Exploring a minibinder against UPF0231 protein OA57_07770

The target is UPF0231 protein OA57_07770, from Pasteurellaceae.

Target sequence: MDFQFRYDHLGRTVAACSMEHEAIANWINSEIYADQQKLAEVFMLVDAVKRSANPQQEQRLIGHEFSLSLNAEEVMVQANSLAFDSNDELEDGFSYYDQESLAFCGLEDFERFIAQYRTFIQGD

Starting sequence of the 68-residue minibinder: SPKYSAKEIAKIKKSFRHFEDKLNTPSMQEYIKENGGKGDDSLKGKIYAKAAAQYEKLKAMLEEAANQ

Predicted complex (target, then binder):
């Protein structure tokens, strides 16, 4: 999983991921956005799934725009607009834009991402 | 005029390869073998359903792009 962190022209933190993980960057930029307390909650969910006797035990964090789902093996980020389209209608011709709205990675990759994000937003 | 630009086709190809690679992982192939496309409410089952749906959409888009 490839990612980088930068500051924009207003000094705000921005995460970027490779195209296949773009939704993970979008999630952290919109739902966390350098908020230390929200980021601490994400670390607590990761710790919970790692300590669970059931490696399939799922934790979820439902945000305003994106939802995070994880267990001891995998992480999924999904835009709430996709989750709230109850008719399950898959839009014609727009499926390549779903990468901005859906991504998955291994838990180890996700841990590395949020740990490096934490280091970046702390200025270290 | 063509429906997809060269830049859009390149993005569609990369996206298709990503979902194809996810479906072909040993862990996912084991899941598919055991569940036969039935799916379930596990996280692996949700990932499978979404990756399979994206794979089929992108495949159809690449076929359409080849005919433009």
């Amino acid at each position: 999983m490839d990612f980088q962190f930068r500051y924009d022209h207003l000094g705000r933190t921005v995460a970027a991921c490779s195209m296949e993980h773009e939704a993970i960057a979008n999630w952290i930029n919109s739902e966390i956005y350098a908020d230390q307390q929200k980021l601490a909650e994400v670390f607590m969910l990761v710790d919970a799934v790692k300590r669970s006797a059931n490696p399939q035990q799922e934790q979820r964090l439902i945000g305003h725009e994106f939802s995070l789902s994880l267990n001891a093996e995998e992480v999924m980020v999904q835009a709430n607009s996709l989750a709230f389209d109850s008719n399950d209608e898959l839009e014609d011709g727009f499926s390549y834009y779903d990468q901005e709205s859906l991504a998955f990675c291994g838990l180890e990759d996700f841990e590395r991402f949020i740990a490096q994000y934490r280091t970046f937003i702390q200025g270290d | 005029s063509p429906k997809y630009s060269a830049k859009e086709i390149a993005k569609i190809k990369k996206s298709f390869r990503h979902f194809e690679d996810k479906l072909n992982t040993p862990s996912m192939q084991e899941y598919i073998k055991e569940n036969g496309g039935k799916g379930d409410d596990s996280l692996k089952g949700k990932i499978y359903a979404k990756a399979a749906a994206q794979y089929e959409k992108l495949k159809a888009m690449l076929e359409e792009a080849a005919n433009q």

All structures and binding effects here are computed, and only experiments could confirm them.

The first step is M61K, in the binder's third helix, where methionine rests against target S95. The replacement is predicted to leave the complex about as stable as before. The lysine finds no lasting partner, which suggests that the S95 contact contributes little. The starting design remains the best design so far.

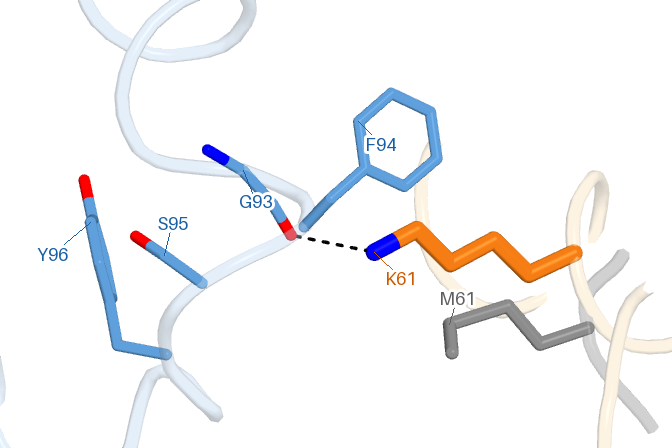
M61K near target G93, F94, S95 and Y96, with the old side chain in gray, the new one in orange and target residues in blue. Each close-up shows one of several predicted models, with close polar atoms joined by dashes; the description keeps to bonds found in a majority of the models.

Next is A52K, also in helix 3, at an alanine with no steady contact to the target. With A52K, the binder is expected to bind more tightly, and the replacement is carried forward. The lysine does not engage the target either, so the contacts do not explain the gain.

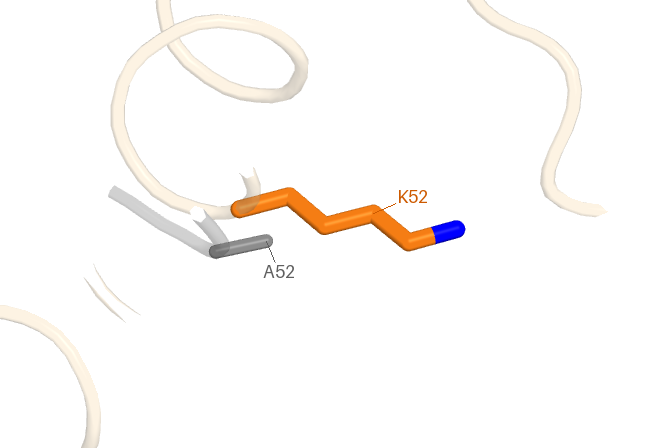
A52K, with no target residue close enough to be drawn.

E8M/K22T changes helix 1. Binder E8 lies against target Y96, while K22 forms a salt bridge with target E74 and leans on F104. In a word, the prediction for E8M/K22T is worse, and the pair is dropped. The binder shifts on the target: M8 only grazes target E91, T22 has no regular partner, and binder S27 loses its hydrogen bond to target E73. Either replacement could be responsible.

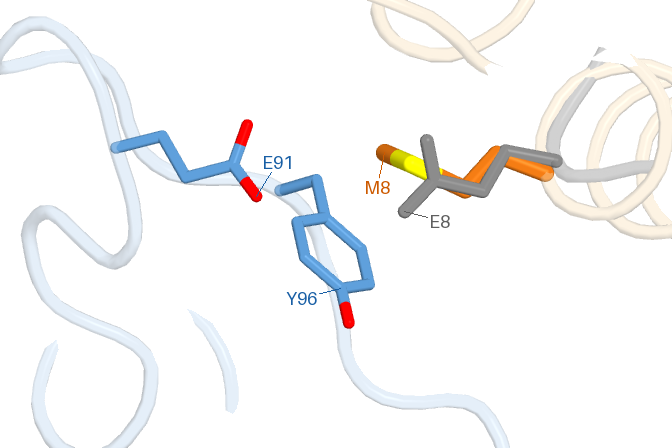
E8M with target E91 and Y96.

K14V replaces a helix 1 lysine that touches target M19. Basically, K14V moves predicted binding neither up nor down, so K14 stays. Valine touches M19 too, presumably because its small hydrocarbon side chain can stand in for the lysine's carbon stem.

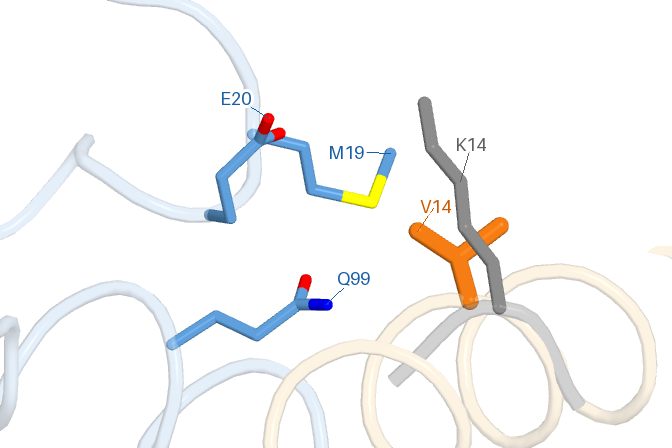
K14V with target M19, E20 and Q99.

E8W/K50D alters the glutamate beside target Y96 and a helix 3 lysine that lies across target M76, Q78 and L102, hydrogen bonding to Q78. The computed outcome is a strongly destabilized complex, and neither replacement is kept. The binder can no longer be placed reliably. A short, negative aspartate seems a poor cover for this largely hydrophobic stretch of strands, though the bulky tryptophan may also contribute.

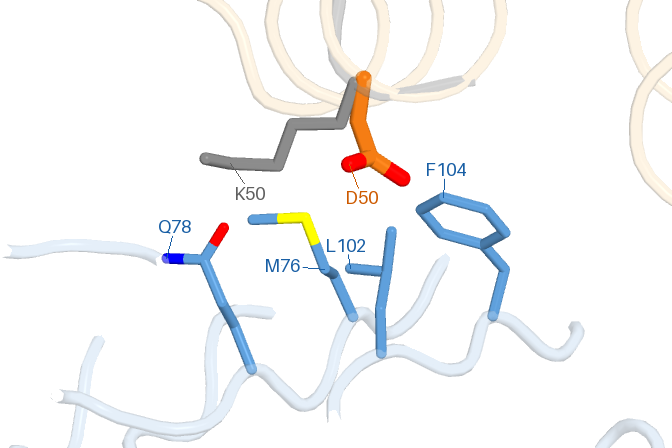
K50D laid onto the earlier design's pose, with target M76, Q78, L102 and F104.

In I12W/L43N, the helix 1 isoleucine has no lasting target contact, while the helix 3 leucine sits among target E58, S69, L70, N71, E74 and M76. With this pair, the binder is expected to bind far less tightly, so both original residues stay. Its position on the target becomes uncertain. Polar asparagine may fill the leucine's niche badly, or tryptophan may disturb the binder's own fold.

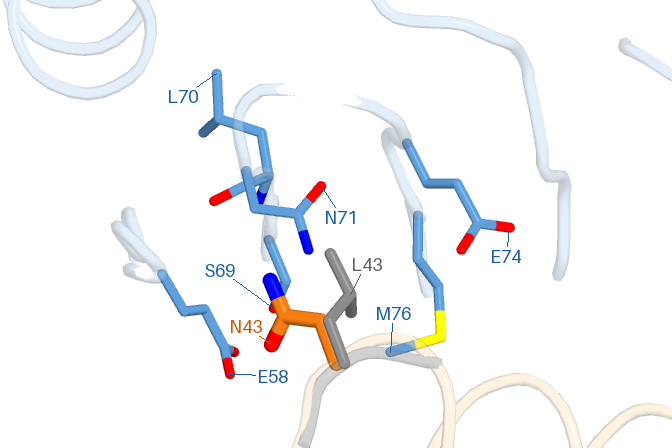
L43N laid onto the earlier design's pose, with target E58, S69, L70, N71, E74 and M76.

The next step is F19Y/L58H. Binder F19, in helix 1, presses against target L102 and F104, and L58, in helix 3, has no steady target partner. If I had to sum up the prediction in a word, it would be better, and both replacements join A52K in the best design so far.

Y19 keeps the contact with target F104 and adds a hydrogen bond to Q99, which H58 just brushes. Binder H18 now reaches target H21, while binder K14 leaves target M19, K50 leaves target M76, and K44 loses its salt bridge to target E74. Tyrosine plausibly suits a spot with both aromatic and polar neighbors, but its effect is not separated from the histidine's.

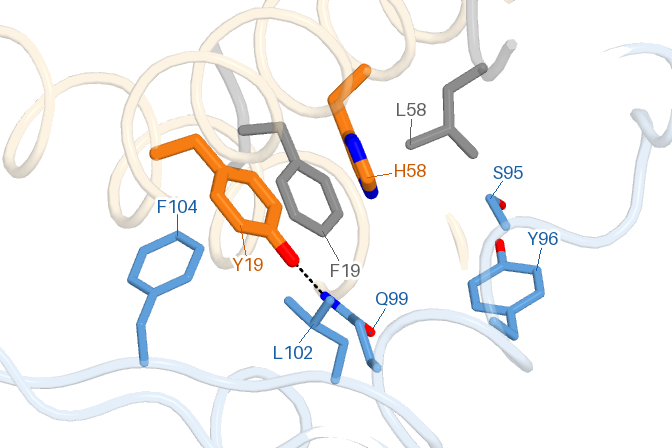
F19Y/L58H with target S95, Y96, Q99, L102 and F104.

K46R/K50H changes lysines one turn apart on helix 3. At this point K46 sits near the like charge of target R60, and K50 touches target L102. Basically, the pair pushes predicted binding upward, and both are carried forward.

R46 is still near target R60, but forms a salt bridge with E58 and lies against M76. H50 nestles against target Y97, L102 and F104 and hydrogen bonds to the L102 backbone. In helix 1, K14 gains a salt bridge to target D2 and a hydrogen bond to S18, and H18 reaches target F104. Arginine's reach and histidine's flat, polar ring may each help by combining packing with a polar bond, though their shares are unknown.

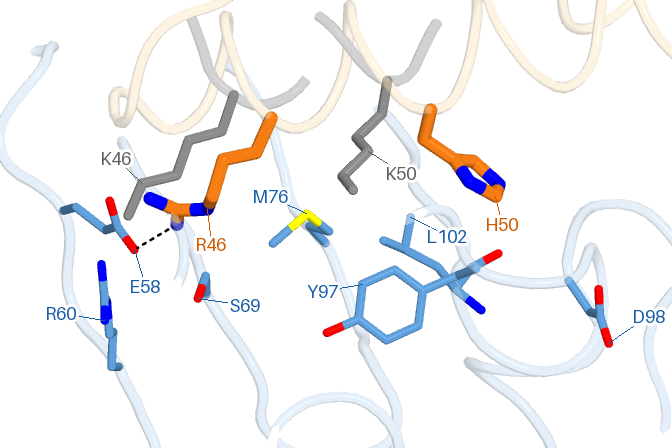
K46R/K50H with target E58, R60, M76, Y97 and L102.

A49H/A51W replaces two helix 3 alanines. A49 has no regular target contact, and A51 touches target F104. The modelled outcome is a severe loss of complex stability, so the alanines remain. No dependable binding arrangement emerges. Tryptophan probably needs more room than exists beside F104, although an effect of H49 cannot be excluded.

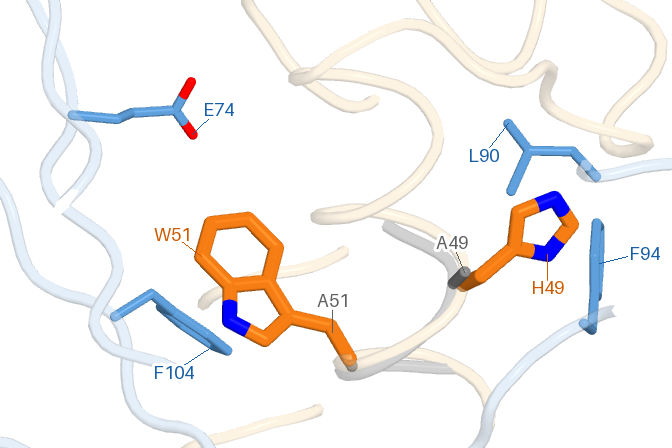
A49H/A51W laid onto the earlier design's pose, with target E74, L90, F94 and F104.

D41L/I47K involves a loop aspartate with no steady target partner and a helix 3 isoleucine seated against target E74, M76 and F104. With these replacements, the binder is expected to bind much more weakly, and they are set aside.

The binder shifts, and L41 meets target L90. K47 keeps F104 and forms a salt bridge with E74 on the target, but loses M76. Other contacts appear, including a salt bridge from binder K52 to target E91, while K14 loses its bonds to target D2, S18 and E20. New salt bridges apparently cannot make up for the disturbed fit, whichever replacement causes it.

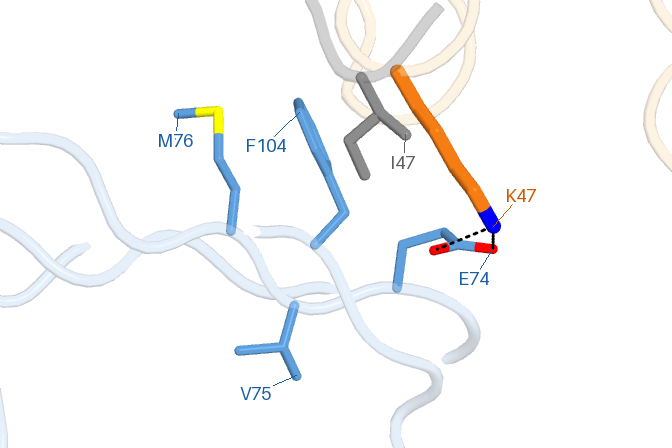
I47K with target E74, V75, M76 and F104.

Next comes H18F/K44L. H18, in helix 1, touches target E20, H21 and F104, and K44, in helix 3, forms salt bridges with target E73 and E74. My one-word summary of the prediction is neutral, and the best design so far is unchanged. F18 keeps the histidine's neighbors, while L44 rests against E74 without the salt bridges. Binder K14 loses target D2 and S18, and binder S27 loses target E73. Either these polar links matter little, or the new packing offsets their loss.

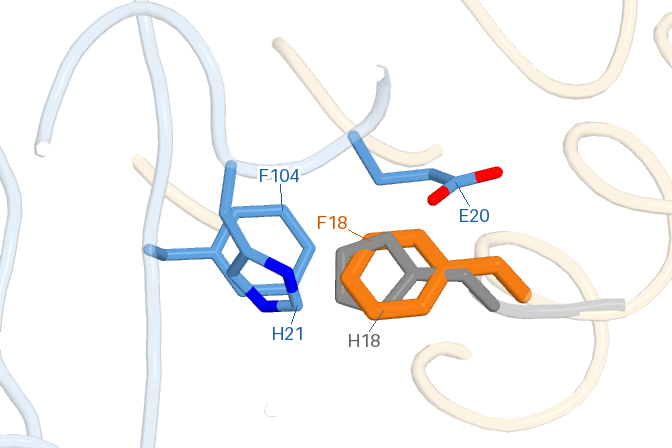
H18F with target E20, H21 and F104.

K14Q/D41T changes the lysine that pairs with target D2 and E20 and hydrogen bonds to S18, along with the loop aspartate that lacks a target partner. In essence, predicted binding goes nowhere, and neither is adopted. Q14 touches and hydrogen bonds to target E20, and T41 has no lasting contact. A positive charge at binder position 14 looks optional, in line with K14V.

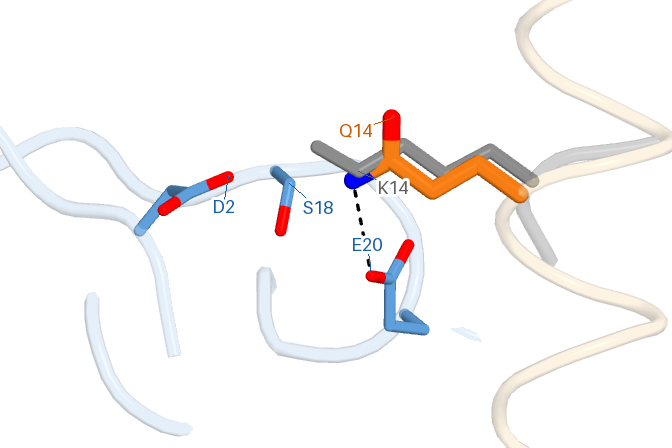
K14Q with target D2, S18 and E20.

L43H/K44A alters neighbors in helix 3: the leucine among target S69, L70, N71, E74 and M76, and the lysine paired with target E73 and E74. The pair is predicted to destabilize the complex greatly and is discarded. The binder has no well-defined placement. Since K44L gives up the same salt bridges in a neutral step, suspicion falls mainly on the polar ring at position 43.

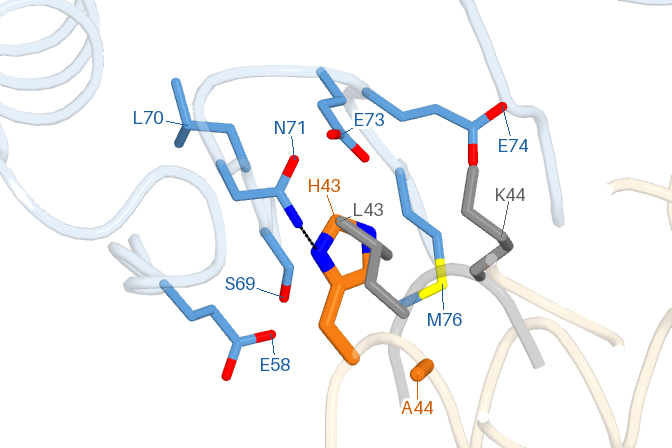
L43H/K44A with target S69, L70, N71, E73, E74 and M76.

K22G removes the helix 1 side chain that bridges to target E74 and leans on F104. With K22G, the binder is expected to bind about as tightly, so K22 stays. Glycine only skims F104, and binder S27 loses its bond to target E73, but binder S15 and Y19 pick up target M19 and E20, respectively. The lysine seems dispensable, so its absence alone is unlikely to explain the E8M/K22T result.

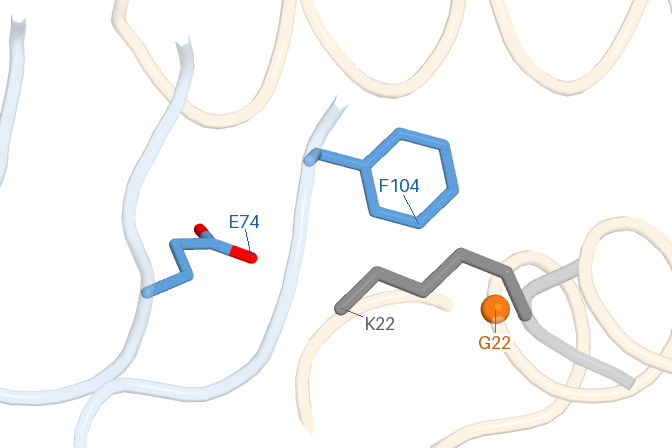
K22G with target E74 and F104.

Y19Q/S27Y replaces the tyrosine that bonds to target Q99 and touches F104, and the helix 2 serine that bonds to target E73. Summed up briefly, the prediction is much worse, and the pair is not kept. Q19 still touches F104 but lacks the Q99 bond, and Y27 bonds to target E74. Binder K44 loses its E74 salt bridge, and H50 and Q54 lose their hydrogen bonds to the target backbone at L102 and Y97. Removing a ring at 19, adding one at 27, or both may unsettle helix 3.

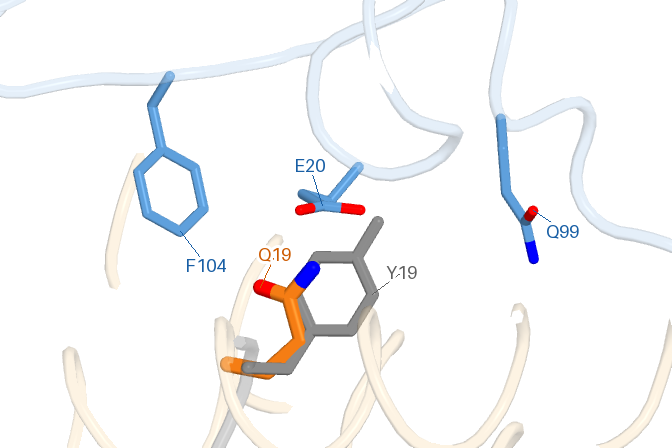
Y19Q with target E20, Q99 and F104.

L43K/K44R returns to the leucine beside target L70 and M76 and the lysine facing target E73 and E74. Basically, it pushes predicted binding sharply downward and is dropped. The modelled placement is too uncertain to yield contacts. Arginine preserves the charge at 44, which makes the lysine at 43 the likelier cause.

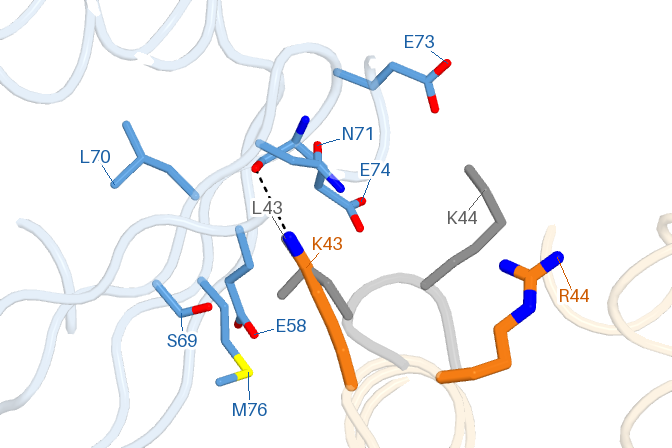
L43K/K44R with target S69, L70, N71, E73, E74 and M76.

L43K alone changes the same leucine, with its contacts to target S69, L70, N71, E74 and M76. The computed outcome is a greatly destabilized complex, and L43 is retained. Again the binder has no reliable position, so this replacement is enough by itself. Despite nearby target glutamates, the niche appears to prefer a nonpolar side chain, perhaps because a charged one must shed water to enter.

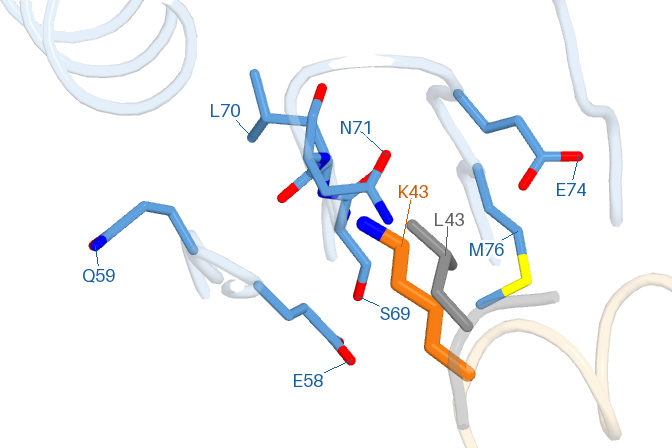
L43K laid onto the earlier design's pose, with target E58, S69, L70, N71, E74 and M76.

L43E/R46E puts glutamate in that niche and in place of the arginine that pairs with target E58, touches M76 and lies near R60. With L43E/R46E, the binder is expected to bind far less tightly, and neither is kept. No trustworthy arrangement is found. The result fits the other polar replacements of L43, though E46 might also be repelled by target E58.

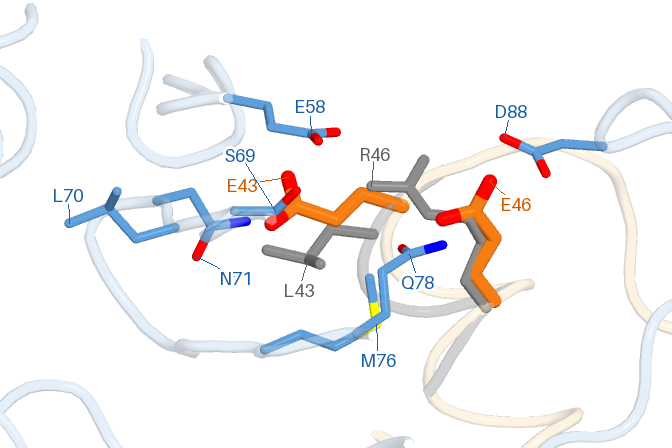
L43E/R46E laid onto the earlier design's pose, with target E58, S69, L70, N71, M76 and Q78.

The best design overall carries F19Y/K46R/K50H/A52K/L58H and is predicted to bind far better than the starting design.

Its sequence: SPKYSAKEIAKIKKSFRHYEDKLNTPSMQEYIKENGGKGDDSLKGRIYAHAKAQYEKHKAMLEEAANQ

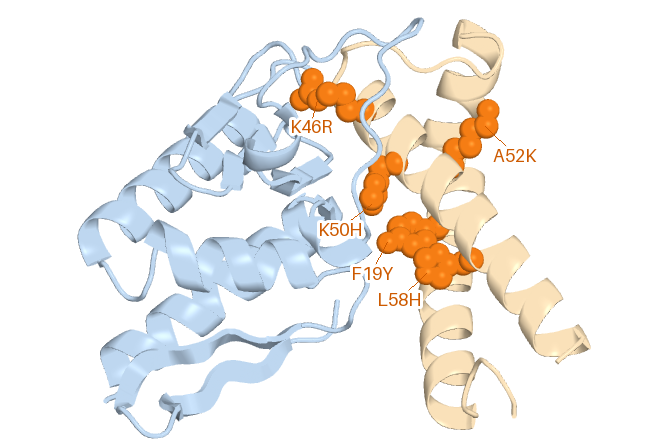
The whole final complex, with the target in pale blue, the binder in pale orange and side chains that differ from the start as orange spheres.

Against this target, the predictions favor a nonpolar center on binder helix 3. The clearest case is leucine at 43, set among target S69, L70, N71, E74 and M76. Isoleucine at 47, against target M76 and F104, and a small alanine at 51, beside F104, also appear important, though that evidence comes from paired replacements.

Around this center, the predictions favor side chains that both pack and make polar bonds: tyrosine at 19 for target F104 and Q99, arginine at 46 for target M76 and E58, and histidine at 50 for target Y97, F104 and the L102 backbone. Each arrives as part of a pair. Lysine at 52 is favored without an evident contact, while binder positions 14, 18, 22, 44 and 61 each accept at least one alternative with little predicted change.

The main thing to avoid, by these predictions, is a polar or charged residue at binder position 43. Variants containing lysine at 47, aspartate at 50, tryptophan at 51 or glutamine at 19 also fare far worse, each alongside another replacement. The favored designs preserve the close fit over target M76 and F104 and arrange their polar bonds around it.